# Minibinder substitutions against a DUF424 domain-containing protein

Target, a DUF424 domain-containing protein: MAALVNGTTKTLSGSDPMPELLLNERDTAKGRLVSVCDADVLGEEFERGEVSLSIDPAFYDGPTADPQAVLDSLVRCDVANLVGNRAVGLAVEQGLVREESVLEFDGTRHAQLLRM

Starting binder: PEKFTIEIGNLEDDPEAPYQKIEIFLNDKNLDLKIFVLKKYYKFVFNKKDKKEIEKIIKKLEKRQ

In silico complex, binder last:
């Protein structure tokens, strides 16, 4: 039980107010798929009334990326999913996602980008 | 206990590939919210069967209003 404790049960000591961004890029026969999520929402589930949003690591887990790398990836994608206040906020601030297209859940935000 | 699950941004035909999933309970609660969510996600659902099902669900929920 104690062997691989690192990375899953980290105490929030108030040292970093902004989560890291995770970037996952896939090339498919039908287009380029990008996912971006805040690292602190990975594997979580969020609700808004009778609607739920699950942040599946199989889709969202990926290497960390700085904001410019994320933005560069988003402008090249055909479709993207963004989850998290930082990830969504970055895309809204840069005009890639309209704020009225953002769906808010209890504890996070989800947005889509369609470039095709 | 009836629910509807949609896959958002599923461009691949790979049944093993996970996508962002949204689950919606098909009860009479929060009808306005469910209609709003379904309409917001509609253009990001690429599966043809799911798109048609979403259309049917929206009409059904709107009649209950």
């Amino acid at each position: 039980m104690a062997a691989l404790v690192n990375g899953t049960t980290k105490t929030l000591s108030g040292s970093d107010p902004m989560p890291e961004l995770l970037l996952n890029e896939r090339d498919t026969a039908k287009g380029r798929l990008v996912s971006v999520c805040d690292a602190d929402v990975l594997g979580e589930e969020f609700e808004r009334g009778e609607v739920s949003l699950s942040i599946d690591p199989a889709f969202y887990d990926g290497p960390t990326a700085d904001p410019q790398a994320v933005l560069d990836s988003l402008v090249r994608c055909d479709v993207a999913n963004l989850v998290g206040n930082r990830a969504v906020g970055l895309a809204v601030e840069q005009g890639l996602v309209r704020e009225e297209s953002v769906l808010e859940f209890d504890g996070t935000r989800h947005a889509q980008l369609l470039r095709m | 206990p009836e629910k509807f699950t949609i896959e958002i941004g599923n461009l691949e035909d790979d049944p093993e590939a996970p996508y962002q999933k949204i689950e919606i309970f098909l009860n009479d609660k929060n009808l306005d919210l469910k209609i709003f969510v379904l309409k917001k996600y509609y253009k990001f659902v690429f599966n043809k069967k799911d798109k048609k099902e979403i259309e049917k669900i929206i009409k059904k929920l709107e009649k209950r209003q």

All structures and outcomes here come from computation, and none reflects a measured affinity.

## The binder's helix and the loop before it

The first mutant carries N30→Q, at a binder loop position that rests against target E50. The modelled interface improves, making this the incumbent, the design that later mutants build on and are compared with. Q30 touches target G49 and E50 and hydrogen-bonds to the E50 backbone, probably thanks to its extra methylene. Elsewhere, binder K21 gains a backbone hydrogen bond with target S54, while contacts with target N81 disappear.

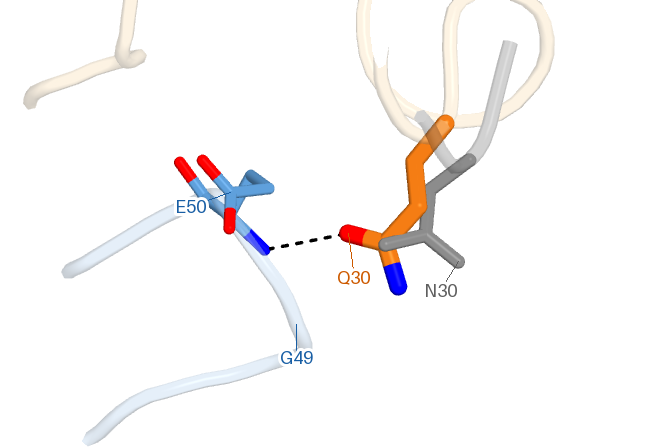
N30→Q beside target G49 and E50, with the old side chain gray, the new one orange and target residues blue. The close-ups each come from a single predicted structure, whose polar contacts are dashed; some don't hold up in repeat predictions, and the text doesn't count them.

K21→F and L33→Q come together. Binder K21, in the second strand, pairs with the backbone of target S54, and binder L33, in the helix, lies against target R48 and V51. This mutant is predicted to bind far worse and has no reliable placement on the target. Either substitution could be responsible.

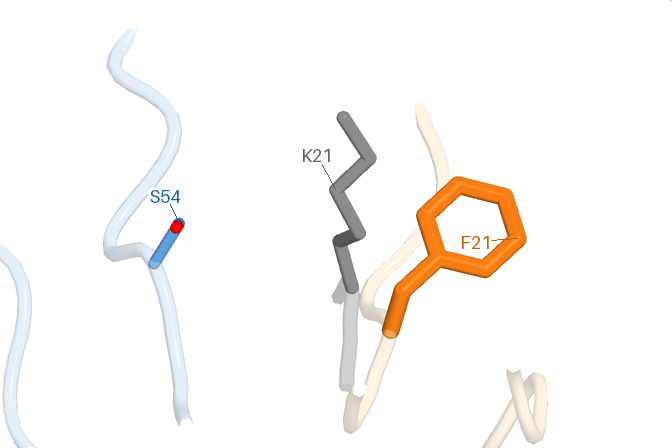
K21→F near target S54.

K40→Q alters a helix lysine that hydrogen-bonds to the backbone of target S101 and touches target L103. The modelled interaction gets weaker. Glutamine keeps the L103 contact but loses the hydrogen bond, perhaps because it is shorter and uncharged.

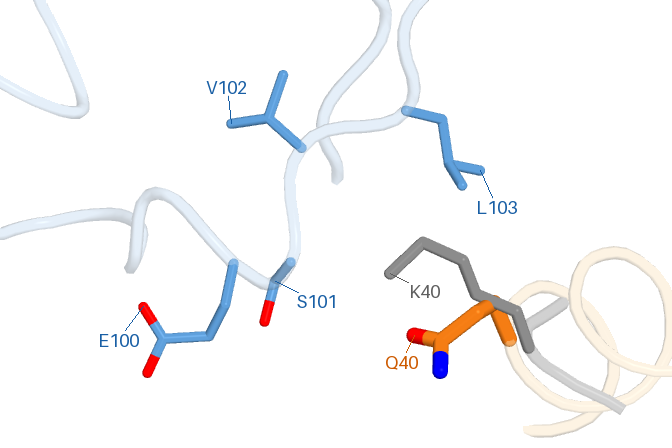
K40→Q with target E100, S101, V102 and L103.

## The first loop and the helix face

L11→E replaces a binder loop leucine that contacts target G31, L33 and V79. The modelled interface is essentially unchanged, and the incumbent stays. E11 finds no lasting partner, which suggests that the leucine's hydrophobic contacts contribute little.

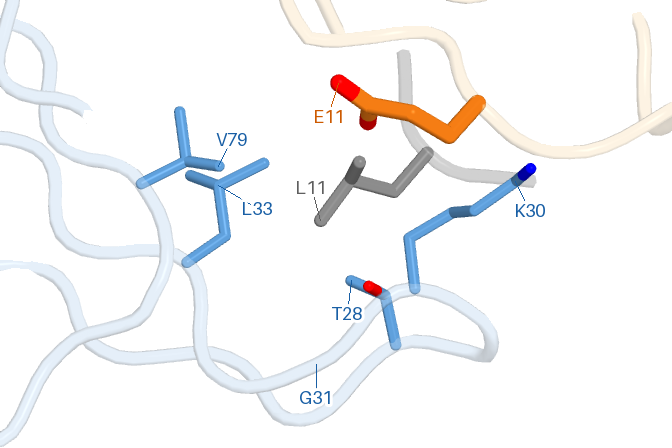
L11→E with target T28, K30, G31, L33 and V79.

The next mutant combines D13→E, at a loop residue that only grazes target K30, with K21→T, at the strand residue paired with target S54. It is predicted to bind worse. E13 forms a salt bridge with target K30, and T21 keeps the backbone pairing, so the contacts do not explain the decline.

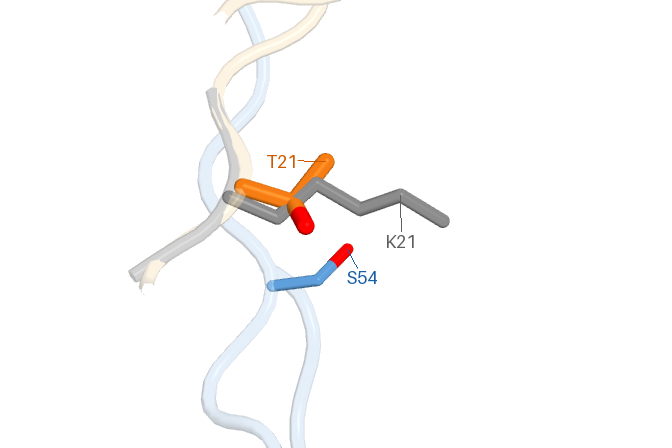
K21→T near target S54.

In the helix, F44→I exchanges a ring that sits against target Q112 and L114 for a branched side chain. The modelled interface deteriorates sharply. I44 still reaches both residues, but probably covers them less fully than a broad, flat ring. Binder Q30 also loses its packing against target E50.

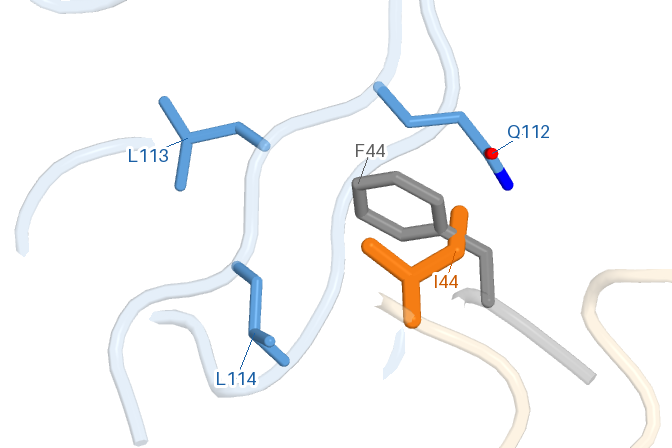
F44→I with target Q112, L113 and L114.

D13→N neutralizes the aspartate near target K30, while L33→S shortens the binder leucine lying against target R48 and V51. Predicted binding holds level, and neither is kept. N13 has no stable contact and S33 just brushes target R48, so a large hydrophobic residue appears dispensable at binder position 33.

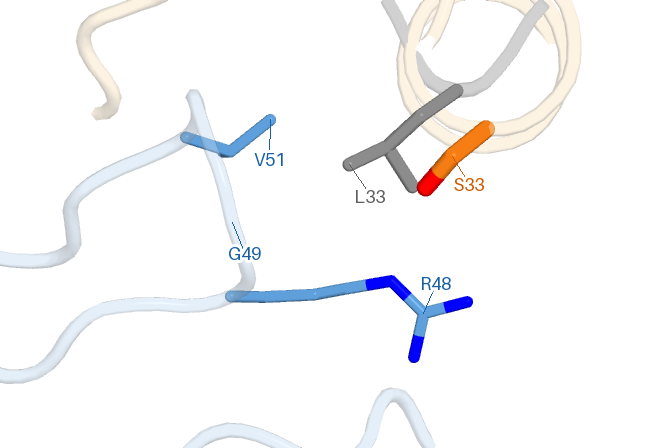
L33→S with target R48, G49 and V51.

Y19→P changes a loop tyrosine in marginal contact with target D56 and F59, and L33→V revisits the same helix leucine. The modelled interaction gets much weaker, with no dependable bound arrangement. Since serine is tolerated at 33, lost bulk is an unlikely cause. Proline may distort the entry to the strand, or β-branched valine may suit the helix poorly.

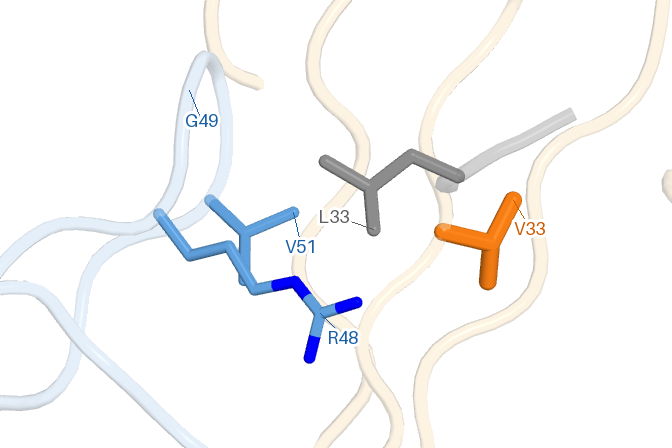
L33→V, overlaid on the incumbent's pose, with target R48, G49 and V51.

## The second strand and its flanking loops

I22→Q puts an amide in place of a strand isoleucine that contacts target L53. The mutant is predicted to bind far worse, and its position on the target becomes uncertain. Isoleucine favors strands and matches the nonpolar leucine opposite, so glutamine plausibly undermines both the strand and its hydrophobic seal.

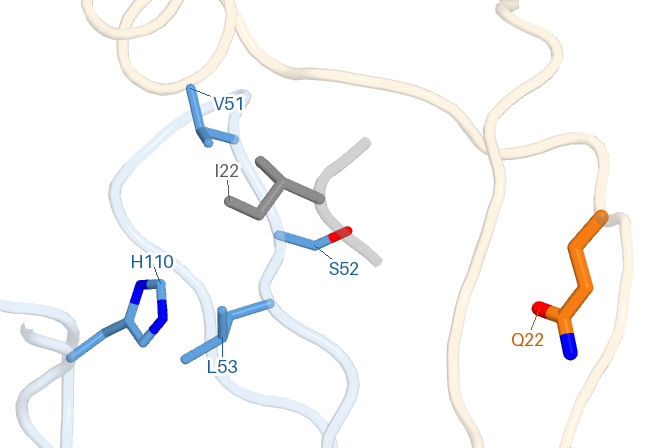
I22→Q, overlaid on the incumbent's pose, with target V51, S52, L53 and H110.

K29→S in the loop and K34→Y in the helix remove two binder lysines that both touch target E50. A steep deterioration of the modelled interface follows, leaving no convincing complex. Losing positive charge around the glutamate is a likely reason, though the two effects cannot be separated.

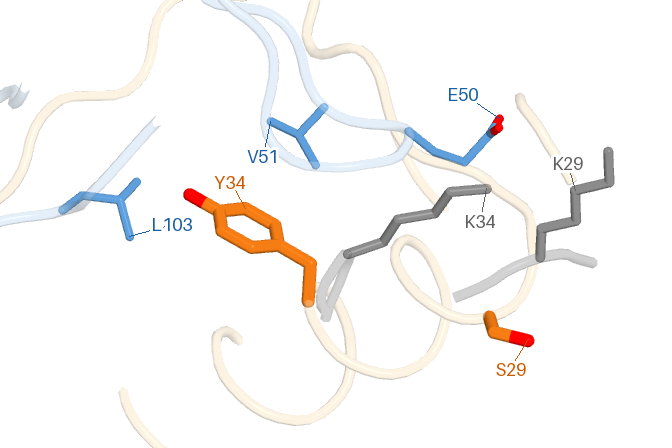
K29→S and K34→Y, overlaid on the incumbent's pose, with target E50, V51 and L103.

L11→E returns, again replacing the contacts with target G31, L33 and V79, now alongside F25→L. Binder F25 lies against target E50 and pairs with its backbone. The modelled interaction gets stronger, and both substitutions enter the incumbent. E11 touches target K30, L25 keeps both interactions with E50, and binder K34 now forms a salt bridge with that glutamate. L11→E alone was neutral, which points to F25→L or the combination; the smaller leucine may let the bridge form.

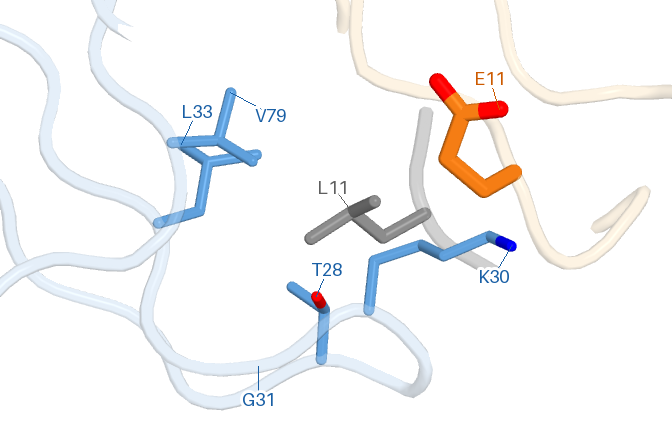
L11→E with target T28, K30, G31, L33 and V79.

E7→R reverses a charge in the first strand that has no regular target partner, and N27→S shortens a loop residue that hydrogen-bonds to target E50. The pair is predicted to strengthen binding and is carried forward. S27 keeps the hydrogen bond, and R7 makes no lasting contact. Binder E11 gains target T28, and the hydrogen bond from binder K40 shifts from the backbone of target E100 to that of S101. The contacts do not show which substitution helps.

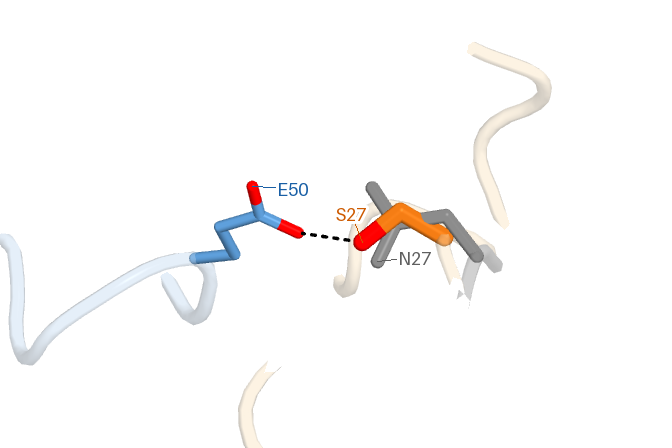
N27→S beside target E50.

S27→I and Q30→T alter that loop, where the serine bonds to target E50 and the glutamine touches target G49 and bonds to the E50 backbone. The modelled interface deteriorates greatly, and no binding mode is well supported. Isoleucine has no side-chain donor and threonine is short, so both hydrogen bonds may be lost.

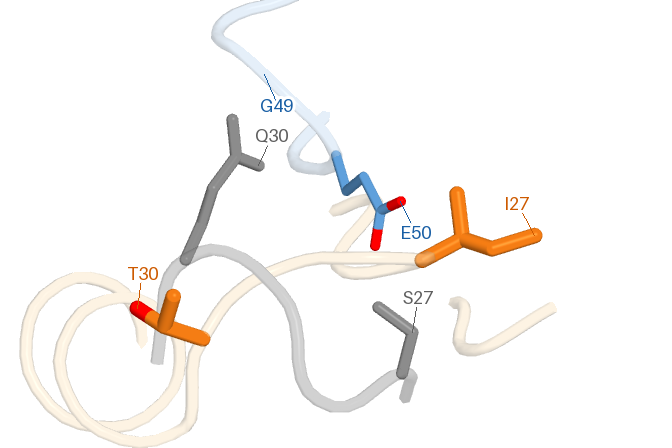
S27→I and Q30→T, overlaid on the incumbent's pose, with target G49 and E50.

P18→E replaces a loop proline nestled against target A58 and F59. With it comes E23→L, at a strand residue that pairs with the backbone of target S52 and sits near the like-charged target E45. This mutant is predicted to bind much worse and cannot be placed reliably. Putting a charge against a nonpolar patch seems the likelier cause, but neither substitution is tested alone.

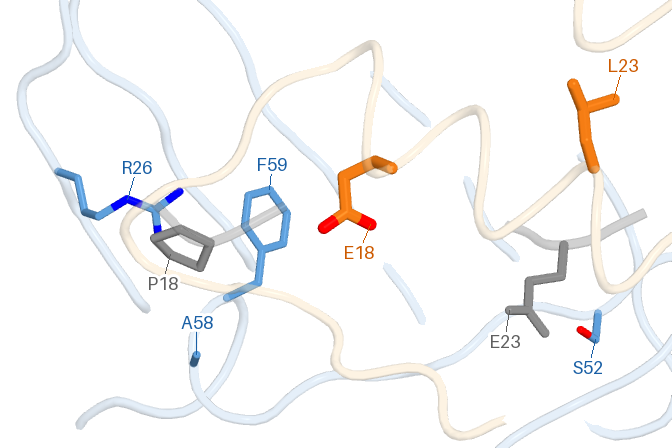
P18→E and E23→L, overlaid on the incumbent's pose, with target R26, S52, A58 and F59.

## From the helix back to the strand edge

T5→I, at a first-strand position with no persistent target contact, accompanies K40→Q, at the lysine that bonds to the target S101 backbone and touches L103. The modelled interaction stays about as strong, so the incumbent remains. Q40 again keeps only the L103 contact, and binder F46 gains target L114. The cost seen earlier for K40→Q may depend on the surrounding sequence or be offset by I5.

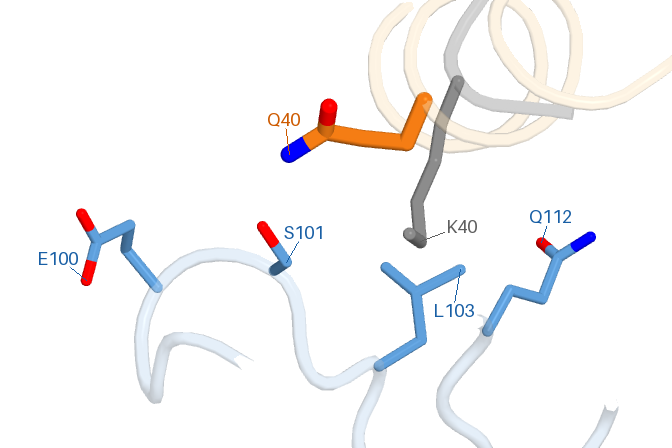
K40→Q with target E100, S101, L103 and Q112.

L33→F and K40→Y put rings at two helix positions, the first facing target R48 and V51, the second target S101 and L103. The modelled interface shows no clear change, and neither is adopted. F33 keeps the leucine's partners, while Y40 retains the hydrogen bond and touches both S101 and L103. These sites seem to accommodate bulk without rewarding it.

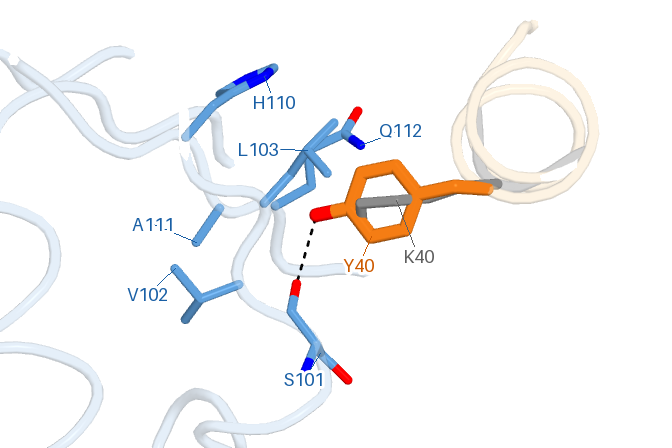
K40→Y with target S101, V102, L103, H110, A111 and Q112.

N47→D adds a charge at a binder loop position without a regular target partner. The mutant is predicted to bind about as well and is not kept. D47 likewise makes no lasting contact, and a new salt bridge between binder E11 and target R26 brings no evident benefit.

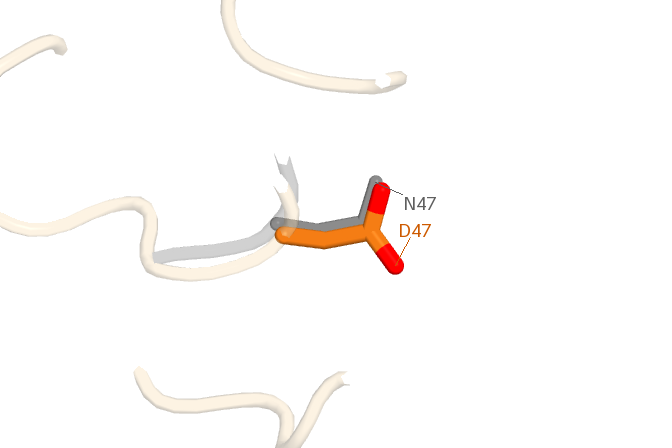
N47→D, with no target residue close enough to draw.

E23→T removes the binder's negative charge near target E45, at the position paired with target S52. Predicted binding is much the same, leaving the incumbent in place. T23 preserves the backbone pairing, so the repulsion it relieves is probably minor.

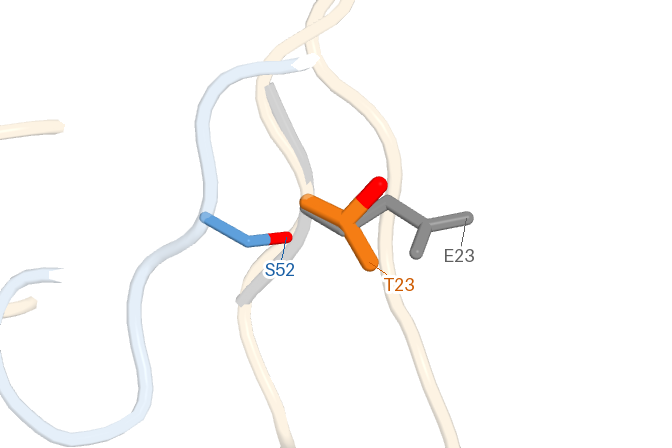
E23→T beside target S52.

I24→K and L25→Y change neighboring strand residues: the isoleucine contacts target V51, and the leucine rests on target E50 and pairs with its backbone. The modelled interaction gets far weaker, with no trustworthy placement. Lysine may bring charge into a hydrophobic contact, or tyrosine may crowd the groups around E50.

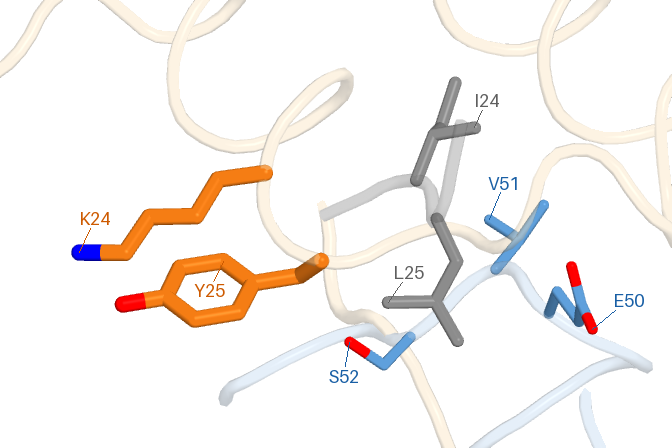
I24→K and L25→Y, overlaid on the incumbent's pose, with target E50, V51 and S52.

## The whole interface

The best design carries E7→R, L11→E, F25→L, N27→S and N30→Q. It is predicted to bind far better than the starting binder, with a confidently modelled interface.

Final binder: PEKFTIRIGNEEDDPEAPYQKIEILLSDKQLDLKIFVLKKYYKFVFNKKDKKEIEKIIKKLEKRQ

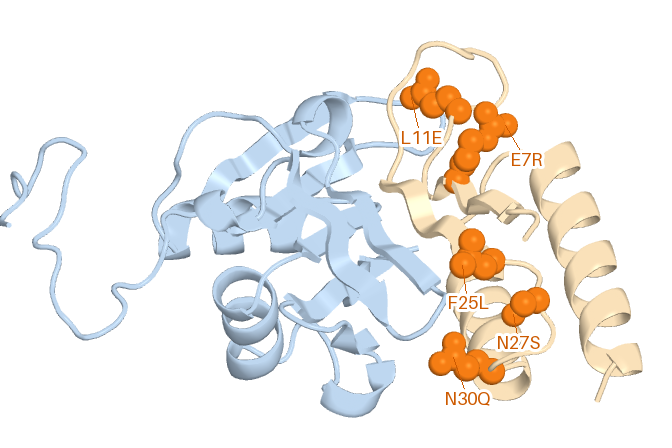
The final complex, with the target pale blue, the binder pale orange and side chains that differ from the start as orange spheres.

The predictions favor a binder strand whose positions 21, 23 and 25 pair with the backbone of target S54, S52 and E50. Between them, nonpolar I22 and I24 meet target L53 and V51, with the firmest evidence for I22. At the strand's start, binder P18 covers target A58 and F59, and Q20 hydrogen-bonds to target S54 and Y60, though Q20 is never varied.

Around target E50, the favored design offers hydrogen-bond donors at 27 and 30, lysines at 29 and 34, and leucine at 25. On the helix, phenylalanine at 44 is preferred to isoleucine against target Q112 and L114, beside the untested Y41, which bonds to target H110. Position 40 fares most consistently with a side chain that can bond to the backbone near target S101. Binder positions 11, 23, 33 and 47 each tolerate at least one quite different residue.

The predictions disfavor a polar residue at 22 and loss of the ring at 44. Less certainly, because the substitutions come in pairs, they also disfavor charge at 18 or 24, proline at 19, and removal of the donors and lysines around target E50.